# Binding a strand edge on a Streptomyces kinase

How do you hold on to the edge of a protein strand? Its backbone offers hydrogen bonds that water can supply just as well, and at this site the side chains around it were a mixture of greasy, aromatic and positively charged groups. That was the problem facing an 80-residue minibinder against a Streptomyces serine/threonine protein kinase, of which our sequence may be just one domain.

The target: MTFGAAGDDRTLAITYSKRVGPDPVAVWRDEVEPNLEQSGDYRRIGEIRATTYQGREAADMEWTADVDGTRVHTFGRGFLLGEGRSFSLRWTTPDADWEDKANQEALRAFLKTFRPGSG

The starting binder: LKAELVLKPINDKKAILEFSGEPVKLGEVPTKDLTMTISEDGKTTILKGKDWTLTMVIDIVKDNVNIVIKGDLEPFLNFQ

Backbone model:
């Protein structure tokens, strides 16, 4: 079921933390995913994937869940800034909208332009 | 851990939206008719421009700052 309100159905969540472990895959798996699993019908899509983001150690996770009566789909990227500091970026839409070209283009644009640590 | 949302003008058409606790650029927004309203408890910020509105909710718990952004994301995403 697609929730029909445009714009209000998409969320961007940014988390800054000063106390994460040194392995971004482990942060997703051990510190984040247990809380997500308490969402309705949580399902991870694929593996948590180690990557590099803007020269930093990062990891990606993708999942679906039922939230507030709506099936939603989230892509998350967490990356380390050093000294226990990190950001995570989470992009969430209704699951029915996930494969729309406009949504995929918007997500890619955000990931290419987000810049932590600038003045 | 302290954090505030701050608007810093770049020029007469654009402003940077920053998170002040760790100086981080979250994005840029147009300045045309731009207003910023912060709720009494400080957790909700509403940015409004000529044709758009963004709502940002900040939650600070110990070592974490969580920012959830909803609304008209296109102006926020098209900062060039």
């Amino acid at each position: 079921m697609t929730f029909g309100a445009a714009g209000d159905d998409r969320t961007l969540a940014i988390t800054y933390s000063k106390r994460v472990g040194p392995d971004p895959v482990a942060v997703w798996r051990d510190e984040v995913e247990p809380n997500l699993e308490q969402s309705g019908d949580y399902r991870r899509i694929g593996e948590i994937r180690a990557t590099t983001y803007q020269g930093r150690e990062a990891a990606d996770m993708e999942w679906t869940a039922d939230v507030d009566g709506t099936r939603v789909h989230t892509f998350g990227r967490g990356f380390l800034l050093g000294e226990g500091r990190s950001f995570s970026l989470r992009w969430t839409t209704p699951d029915a909208d996930w494969e729309d070209k406009a949504n995929q283009e918007a997500l890619r644009a955000f990931l290419k332009t987000f810049r932590p640590g600038s003045g | 851990l302290k954090a505030e949302l701050v608007l810093k003008p770049i020029n007469d058409k654009k402003a940077i939206l920053e998170f002040s606790g760790e100086p981080v650029k979250l994005g840029e927004v147009p300045t045309k008719d731009l207003t910023m309203t912060i709720s009494e408890d400080g957790k909700t910020t509403i940015l409004k421009g000529k044709d758009w509105t963004l709502t940002m909710v900040i939650d600070i718990v110990k070592d974490n700052v969580n920012i959830v952004i909803k609304g008209d994301l296109e102006p926020f995403l098209n900062f060039q």

Every structure and every effect on binding here was computed, and none was measured. At the outset, the binder's seventh strand paired with the target's backbone from L12 to K18, with neighbouring strands and loops resting alongside. At each step a script changed the working design, meaning the best binder so far, and the result was compared with that design.

## The paired strand and its flanking loops

Step 1 was V65->R. The binder's valine shared a backbone hydrogen bond with target Y16 and also lay against that residue. Predicted affinity increased, and this became the working design. Arginine kept the bond but lost the packing, while binder V24 reached target Y16, binder L26 reached target I14, and binder E22 switched its salt bridge from target R85 to K18. Any benefit may therefore have been indirect.

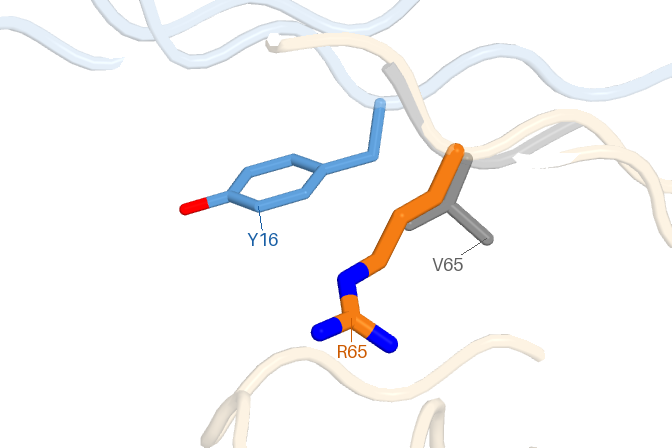
V65->R beside target Y16, with the old side chain gray, the new one orange and the target's residues blue. Here and below, any dashes link polar atoms that lie close in one sampled model; the text goes by what most predictions agree on, which may be fewer bonds.

Step 2 combined I69->V and F79->L. Binder I69 met target L12 through both backbone and side chain, whereas binder F79 had no regular partner. With these changes, the complex was predicted to form far less readily. No reliable bound arrangement emerged. Valine, one carbon smaller, may have covered L12 poorly, though either change could have been responsible.

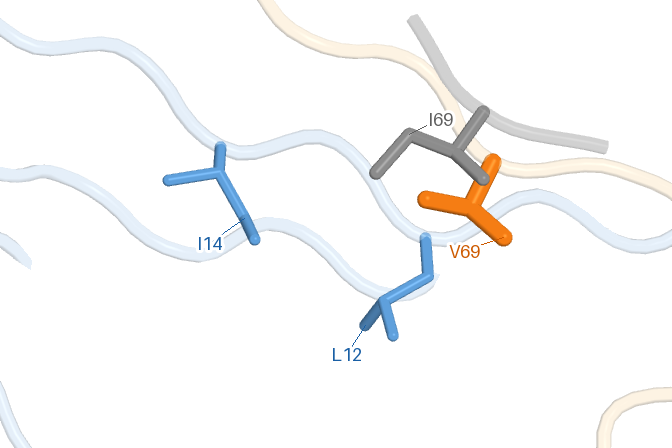
I69->V with target L12 and I14.

Step 3 brought D63->S and L73->A. Binder D63 paired with the backbone of target K18 and formed a salt bridge with target R19; binder L73 leaned on target R10. If I had to sum up the prediction, it was far worse. The binder's placement became uncertain, perhaps because a charge pair and a nonpolar contact were removed together.

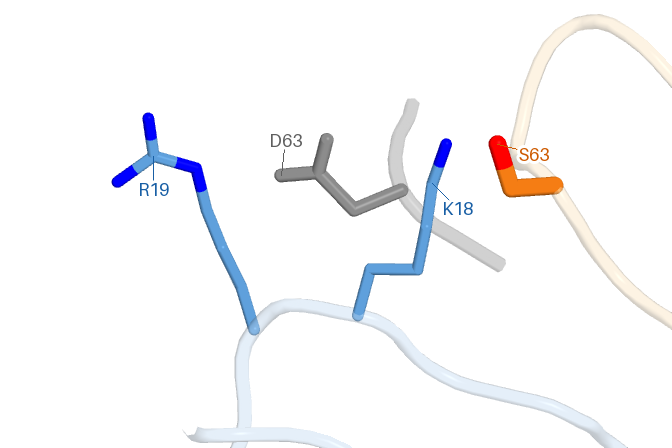
D63->S laid onto the earlier pose, with target K18 and R19.

Step 4 tried E22->D with F76->L. Binder E22 lay against target Y16 and paired its charge with target K18, while binder F76 covered target L12. Once changed, the binder was expected to grip far more loosely than the working design. It had no dependable position. Both replacements kept their chemical class but were smaller, so reach may have mattered.

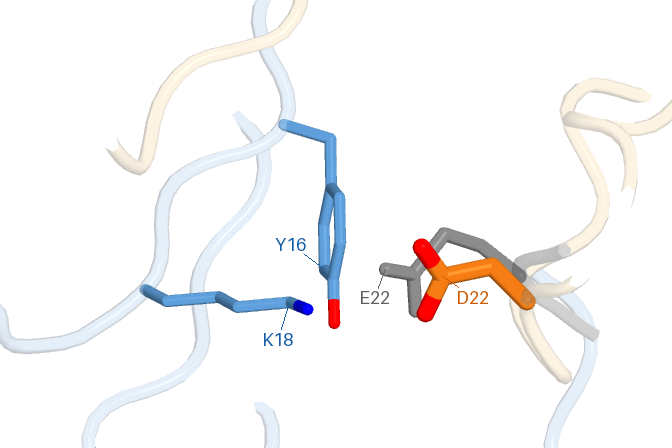
E22->D near target Y16 and K18.

Step 5 was F79->Y alone, at a binder loop position with no consistent target contact. The predicted effect was unfavorable for binding. Tyrosine settled against target A109, and binder V24 lost target P116. A hydroxyl may have been awkward beside this largely nonpolar helix surface; in any case, gaining a contact did not ensure a better design.

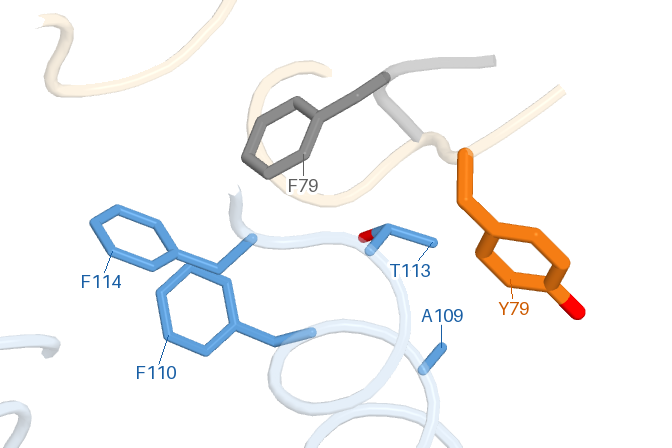
F79->Y with target A109, F110, T113 and F114.

Step 6 made E22->R and F76->N, replacing the glutamate beside target Y16 and K18 and the ring on target L12. Owing to the pair, the modelled complex weakened greatly. Its geometry was too uncertain to read. Arginine could have been repelled by K18, and polar asparagine was probably a poor cover for a leucine.

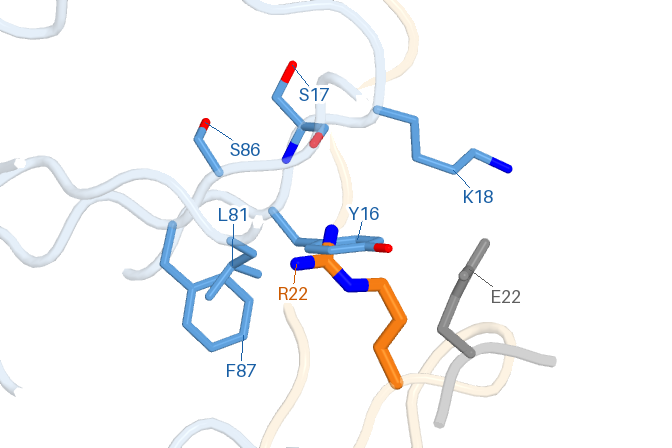
E22->R laid onto the earlier pose, with target residues including Y16, K18, L81 and F87.

Step 7 was I69->A, trimming the strand residue that bonded to and covered target L12. Computed affinity fell far below that of the working design. No trustworthy pose remained. Alanine can make the same backbone bonds as isoleucine, so I inferred that this position needed side-chain bulk too, consistent with step 2.

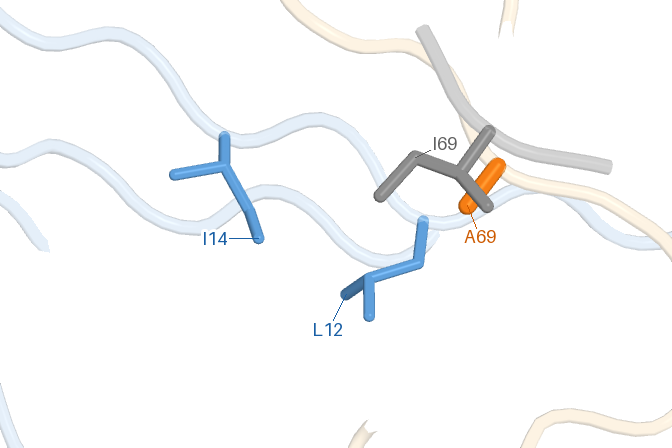
I69->A with target L12 and I14.

Step 8 was L77->Y, where the binder's leucine nestled among target W91, A106 and F110. With tyrosine there, the complex was expected to form much less readily. The binder could not be placed with confidence. A larger, rigid ring with a polar tip probably did not fit that greasy recess.

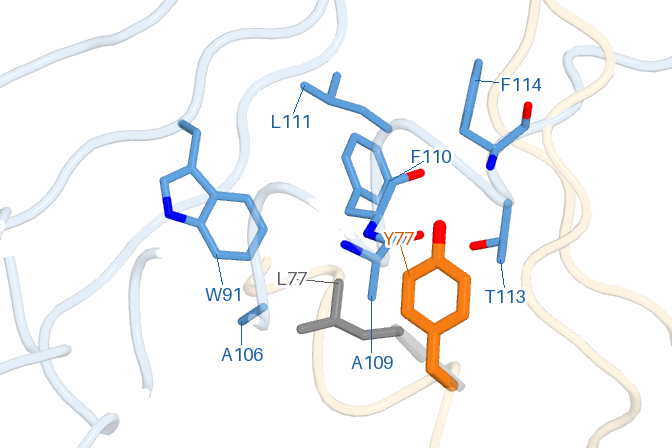
L77->Y laid onto the earlier pose, with target residues including W91, A106 and F110.

## Around the target's Y16 and W91

Step 9, still built on the design from step 1, was E22->A. It removed the acid that touched target Y16 and bridged to target K18. In a word, the prediction was worse, and by a wide margin. Alanine still touched Y16, but binder F19 and V24 both lost that ring, despite new contacts from binder P23. This single change suggested that glutamate both supplied charge and helped position its neighbours.

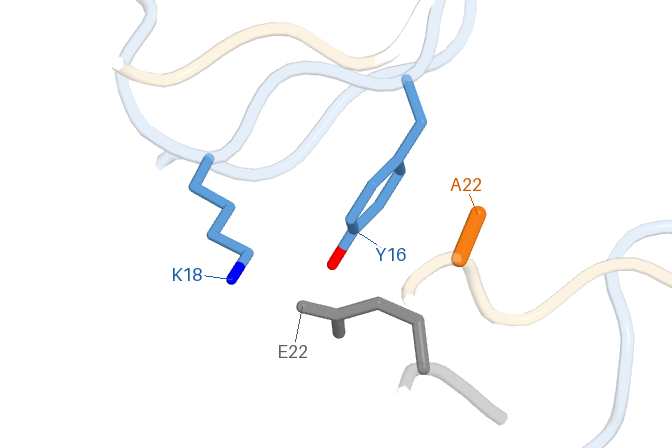
E22->A beside target Y16 and K18.

Step 10 paired P23->G with N64->M. The proline only grazed target G117; the asparagine lay across target T15 and S17 and hydrogen-bonded to the latter. Once both were replaced, the binder was predicted to grip more tightly, and both changes entered the working design. Methionine kept those two neighbours without the hydrogen bond, and glycine brushed target G119. Binder L77 gained target L12 and binder Q80 gained target T113, though other contacts lapsed. A freer loop or a residue better suited to a strand might have helped; this step could not separate them.

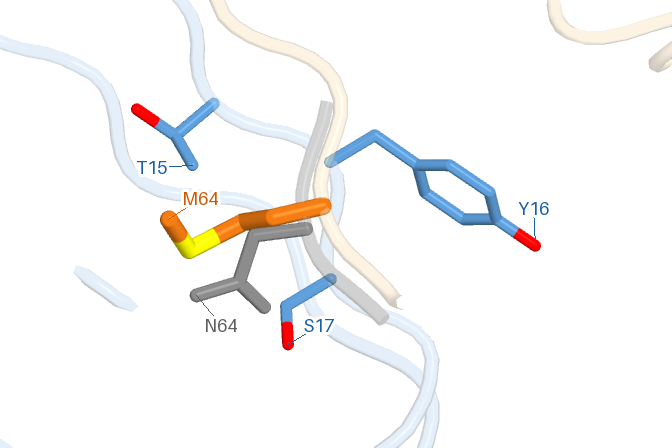
N64->M with target T15, Y16 and S17.

Step 11 made E22->Q and L73->F. The glutamate held a salt bridge to target K18, and the leucine now sat among target R10, L12 and W91. The computed effect on binding was unfavorable. Glutamine merely skimmed target G117 and S118. Phenylalanine kept the leucine's partners and added target T11, but binder E74 lost its salt bridge to target R10. The missing charge pairs plausibly outweighed the extra packing.

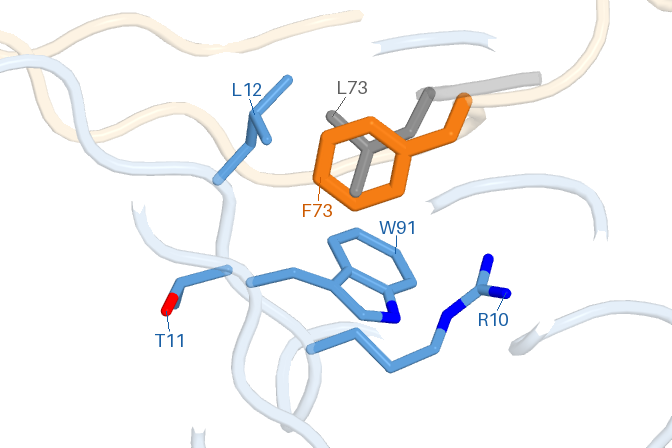
L73->F among target R10, T11, L12 and W91.

Step 12 was L26->W, on the binder's third strand, where leucine rested against target I14. Owing to this change, the predicted complex weakened sharply. Tryptophan touched target I14 and F114, but the binder shifted: its F19 and V24 left target Y16, and its E22 lost the bridge to target K18. The big ring had apparently made room at its neighbours' expense.

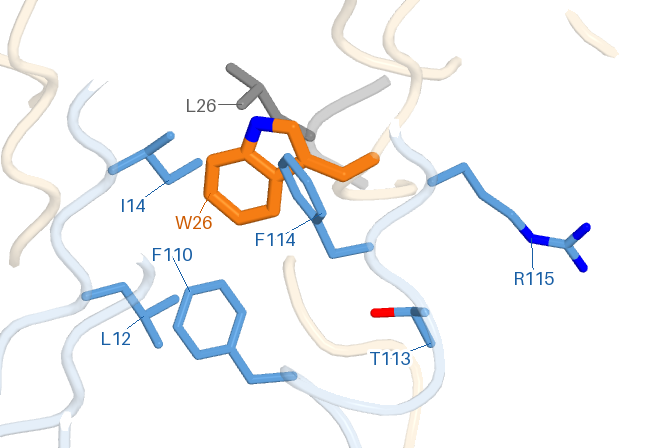
L26->W with the old binder laid onto the new pose, near target residues including I14, F110 and F114.

Step 13 was R65->V, restoring the original residue. By now the arginine both bonded to the backbone of target Y16 and lay against it. Predicted affinity rose over the working design, and valine was carried forward. It kept only the backbone bond, while binder F19 gained target F87, binder L1 gained target K18, and binder E22 traded its K18 bridge for a hydrogen bond to Y16. Notice that opposite changes had each helped. The intervening changes at binder positions 23 and 64 may have altered the preference, but the local contacts did not explain it.

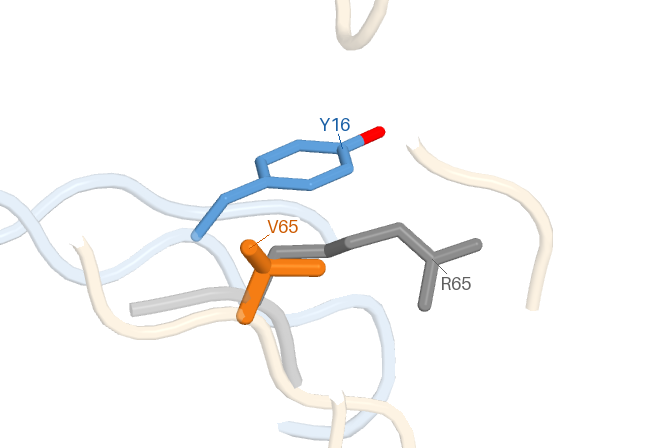
R65->V beside target Y16.

Step 14 combined E22->N and V24->R. Binder E22 now hydrogen-bonded to target Y16 and G117, bridged to target R85, and touched target L81 and F87. Binder V24 sat against target F87, F114 and P116. With both replaced, the complex was predicted to form far less readily. No convincing pose was found. Losing the acid and pushing a charge into a nonpolar patch were both plausible causes.

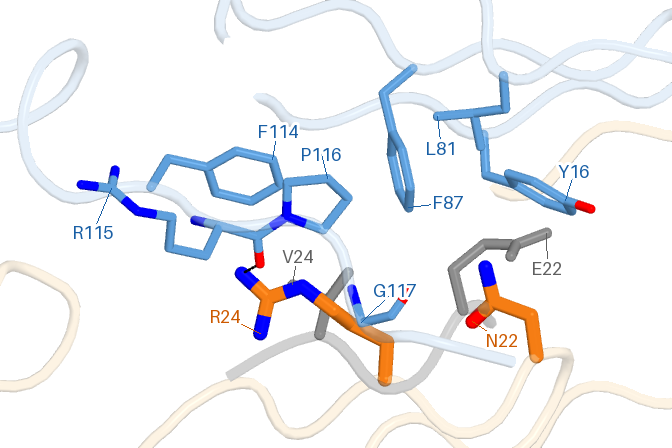
E22->N and V24->R with target residues including Y16, F87, F114 and P116.

Step 15 brought F19->H and N78->Q. The binder's phenylalanine lay against target Y16 and F87, while its asparagine hardly reached target A109. My short summary of the prediction was much worse. Neither new residue held a lasting contact, and binder E22 lost its packing against target L81 and R85. I suspected that the smaller, more polar histidine had loosened the aromatic cluster, although it was never tested alone.

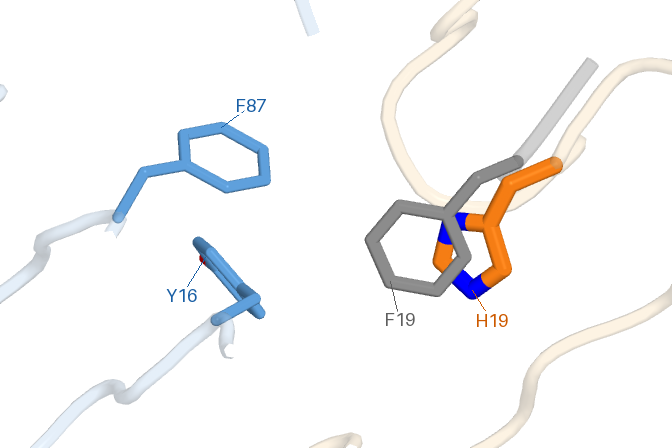
F19->H with target Y16 and F87.

Step 16 tried L73->R, again with N78->Q. The leucine was tucked among target R10, L12 and W91, and the asparagine just brushed target A109. With these changes made, the binder was expected to hold far more loosely. Arginine still touched L12 and W91 but brought its positive charge close to R10, while glutamine grazed target T113. Repulsion was a reasonable explanation, but N78->Q appeared in both this step and the previous one and could have contributed.

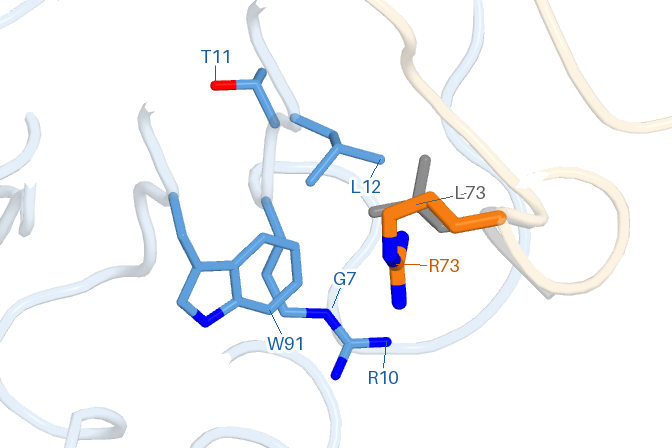
L73->R with target G7, R10, T11, L12 and W91.

## The middle of the paired strand

Step 17 was V65->I, at the binder's backbone bond to target Y16. The predicted effect was roughly neutral for binding, so valine stayed. Isoleucine preserved the bond and added packing on Y16. Both residues are branched and suit strands, which may explain why an extra carbon mattered so little.

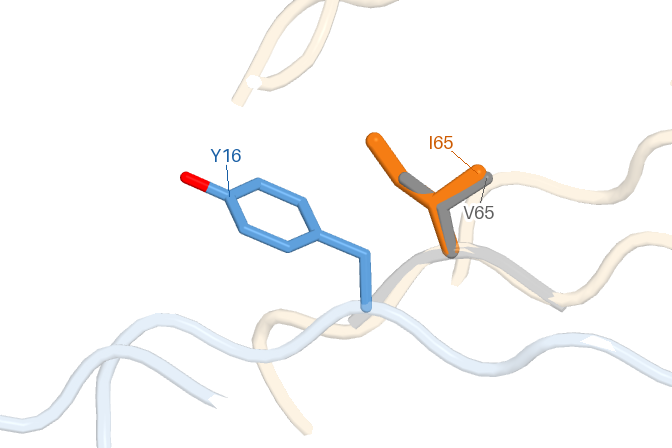
V65->I beside target Y16.

Step 18 was I67->A, where the binder's isoleucine paired with the backbone of target I14. Owing to that change, the modelled complex became far weaker. The bond survived and some contacts appeared elsewhere, but binder F19 lost target Y16 and F87, and binder E22 lost target L81. The isoleucine had probably been bracing the binder's own structure behind the interface.

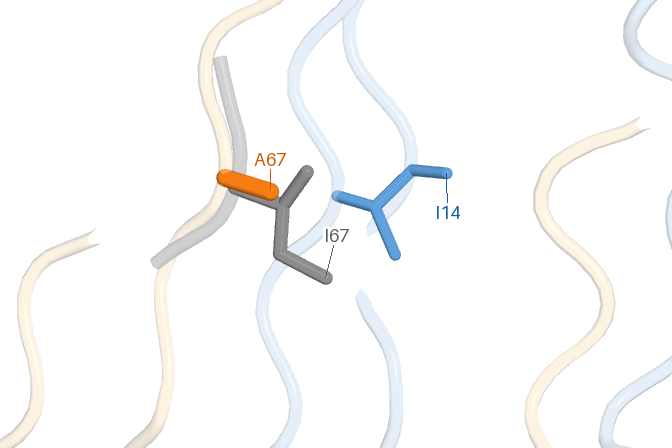
I67->A opposite target I14.

Step 19 was N66->S, replacing an asparagine that hydrogen-bonded to target T15. Predicted affinity was about maintained, and the working design kept asparagine. Serine made only glancing contact with target I14 and T15, suggesting that the original bond had offered little over bonding to water.

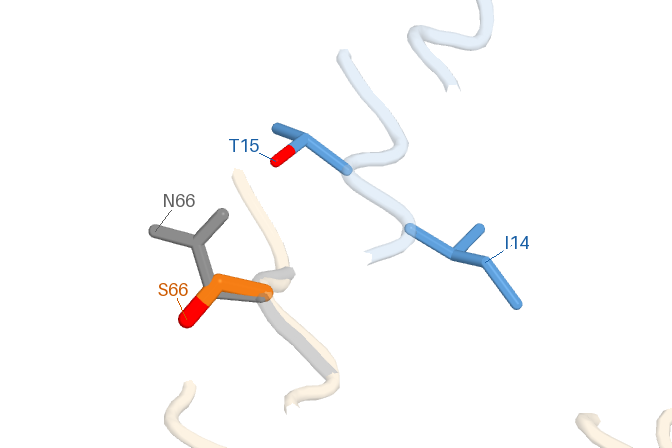
N66->S with target I14 and T15.

## The whole interface

The best design was the one from step 13, with a confidently modelled interface and far better predicted binding than the start. Because binder position 65 had returned to valine, its only net changes were P23->G and N64->M.

The final binder: LKAELVLKPINDKKAILEFSGEGVKLGEVPTKDLTMTISEDGKTTILKGKDWTLTMVIDIVKDMVNIVIKGDLEPFLNFQ

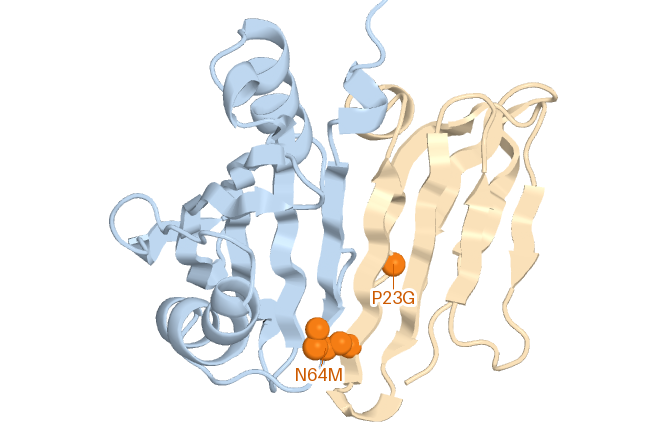
The final complex, with the target pale blue, the binder pale orange and side chains that differ from the start as orange spheres.

So what did this target want? The predictions favored a binder strand whose positions 63, 65, 67 and 69 paired with target K18, Y16, I14 and L12, with bulky isoleucines kept at 67 and 69. Binder position 65 accepted valine, isoleucine or, in one setting, arginine, and 66 accepted asparagine or serine. Methionine at 64 and glycine at 23 were favored as a pair.

At one end of that strand, the predictions favored binder E22 beside target Y16 and its basic neighbours, aromatic binder F19 against target Y16 and F87, and compact, nonpolar binder V24 against target F87, F114 and P116. At the other end, they favored binder L73 and L77 on the patch formed by target L12, W91, A106 and F110. The evidence for binder F19, V24, D63 and L73 came only from paired changes, so it was less certain.

The predictions argued against shrinking the strand's isoleucines, giving up the glutamate, or putting larger aromatic side chains at binder positions 26, 77 and 79. More tentatively, they disfavored positive charge beside target R10 or within the nonpolar patch around target F87.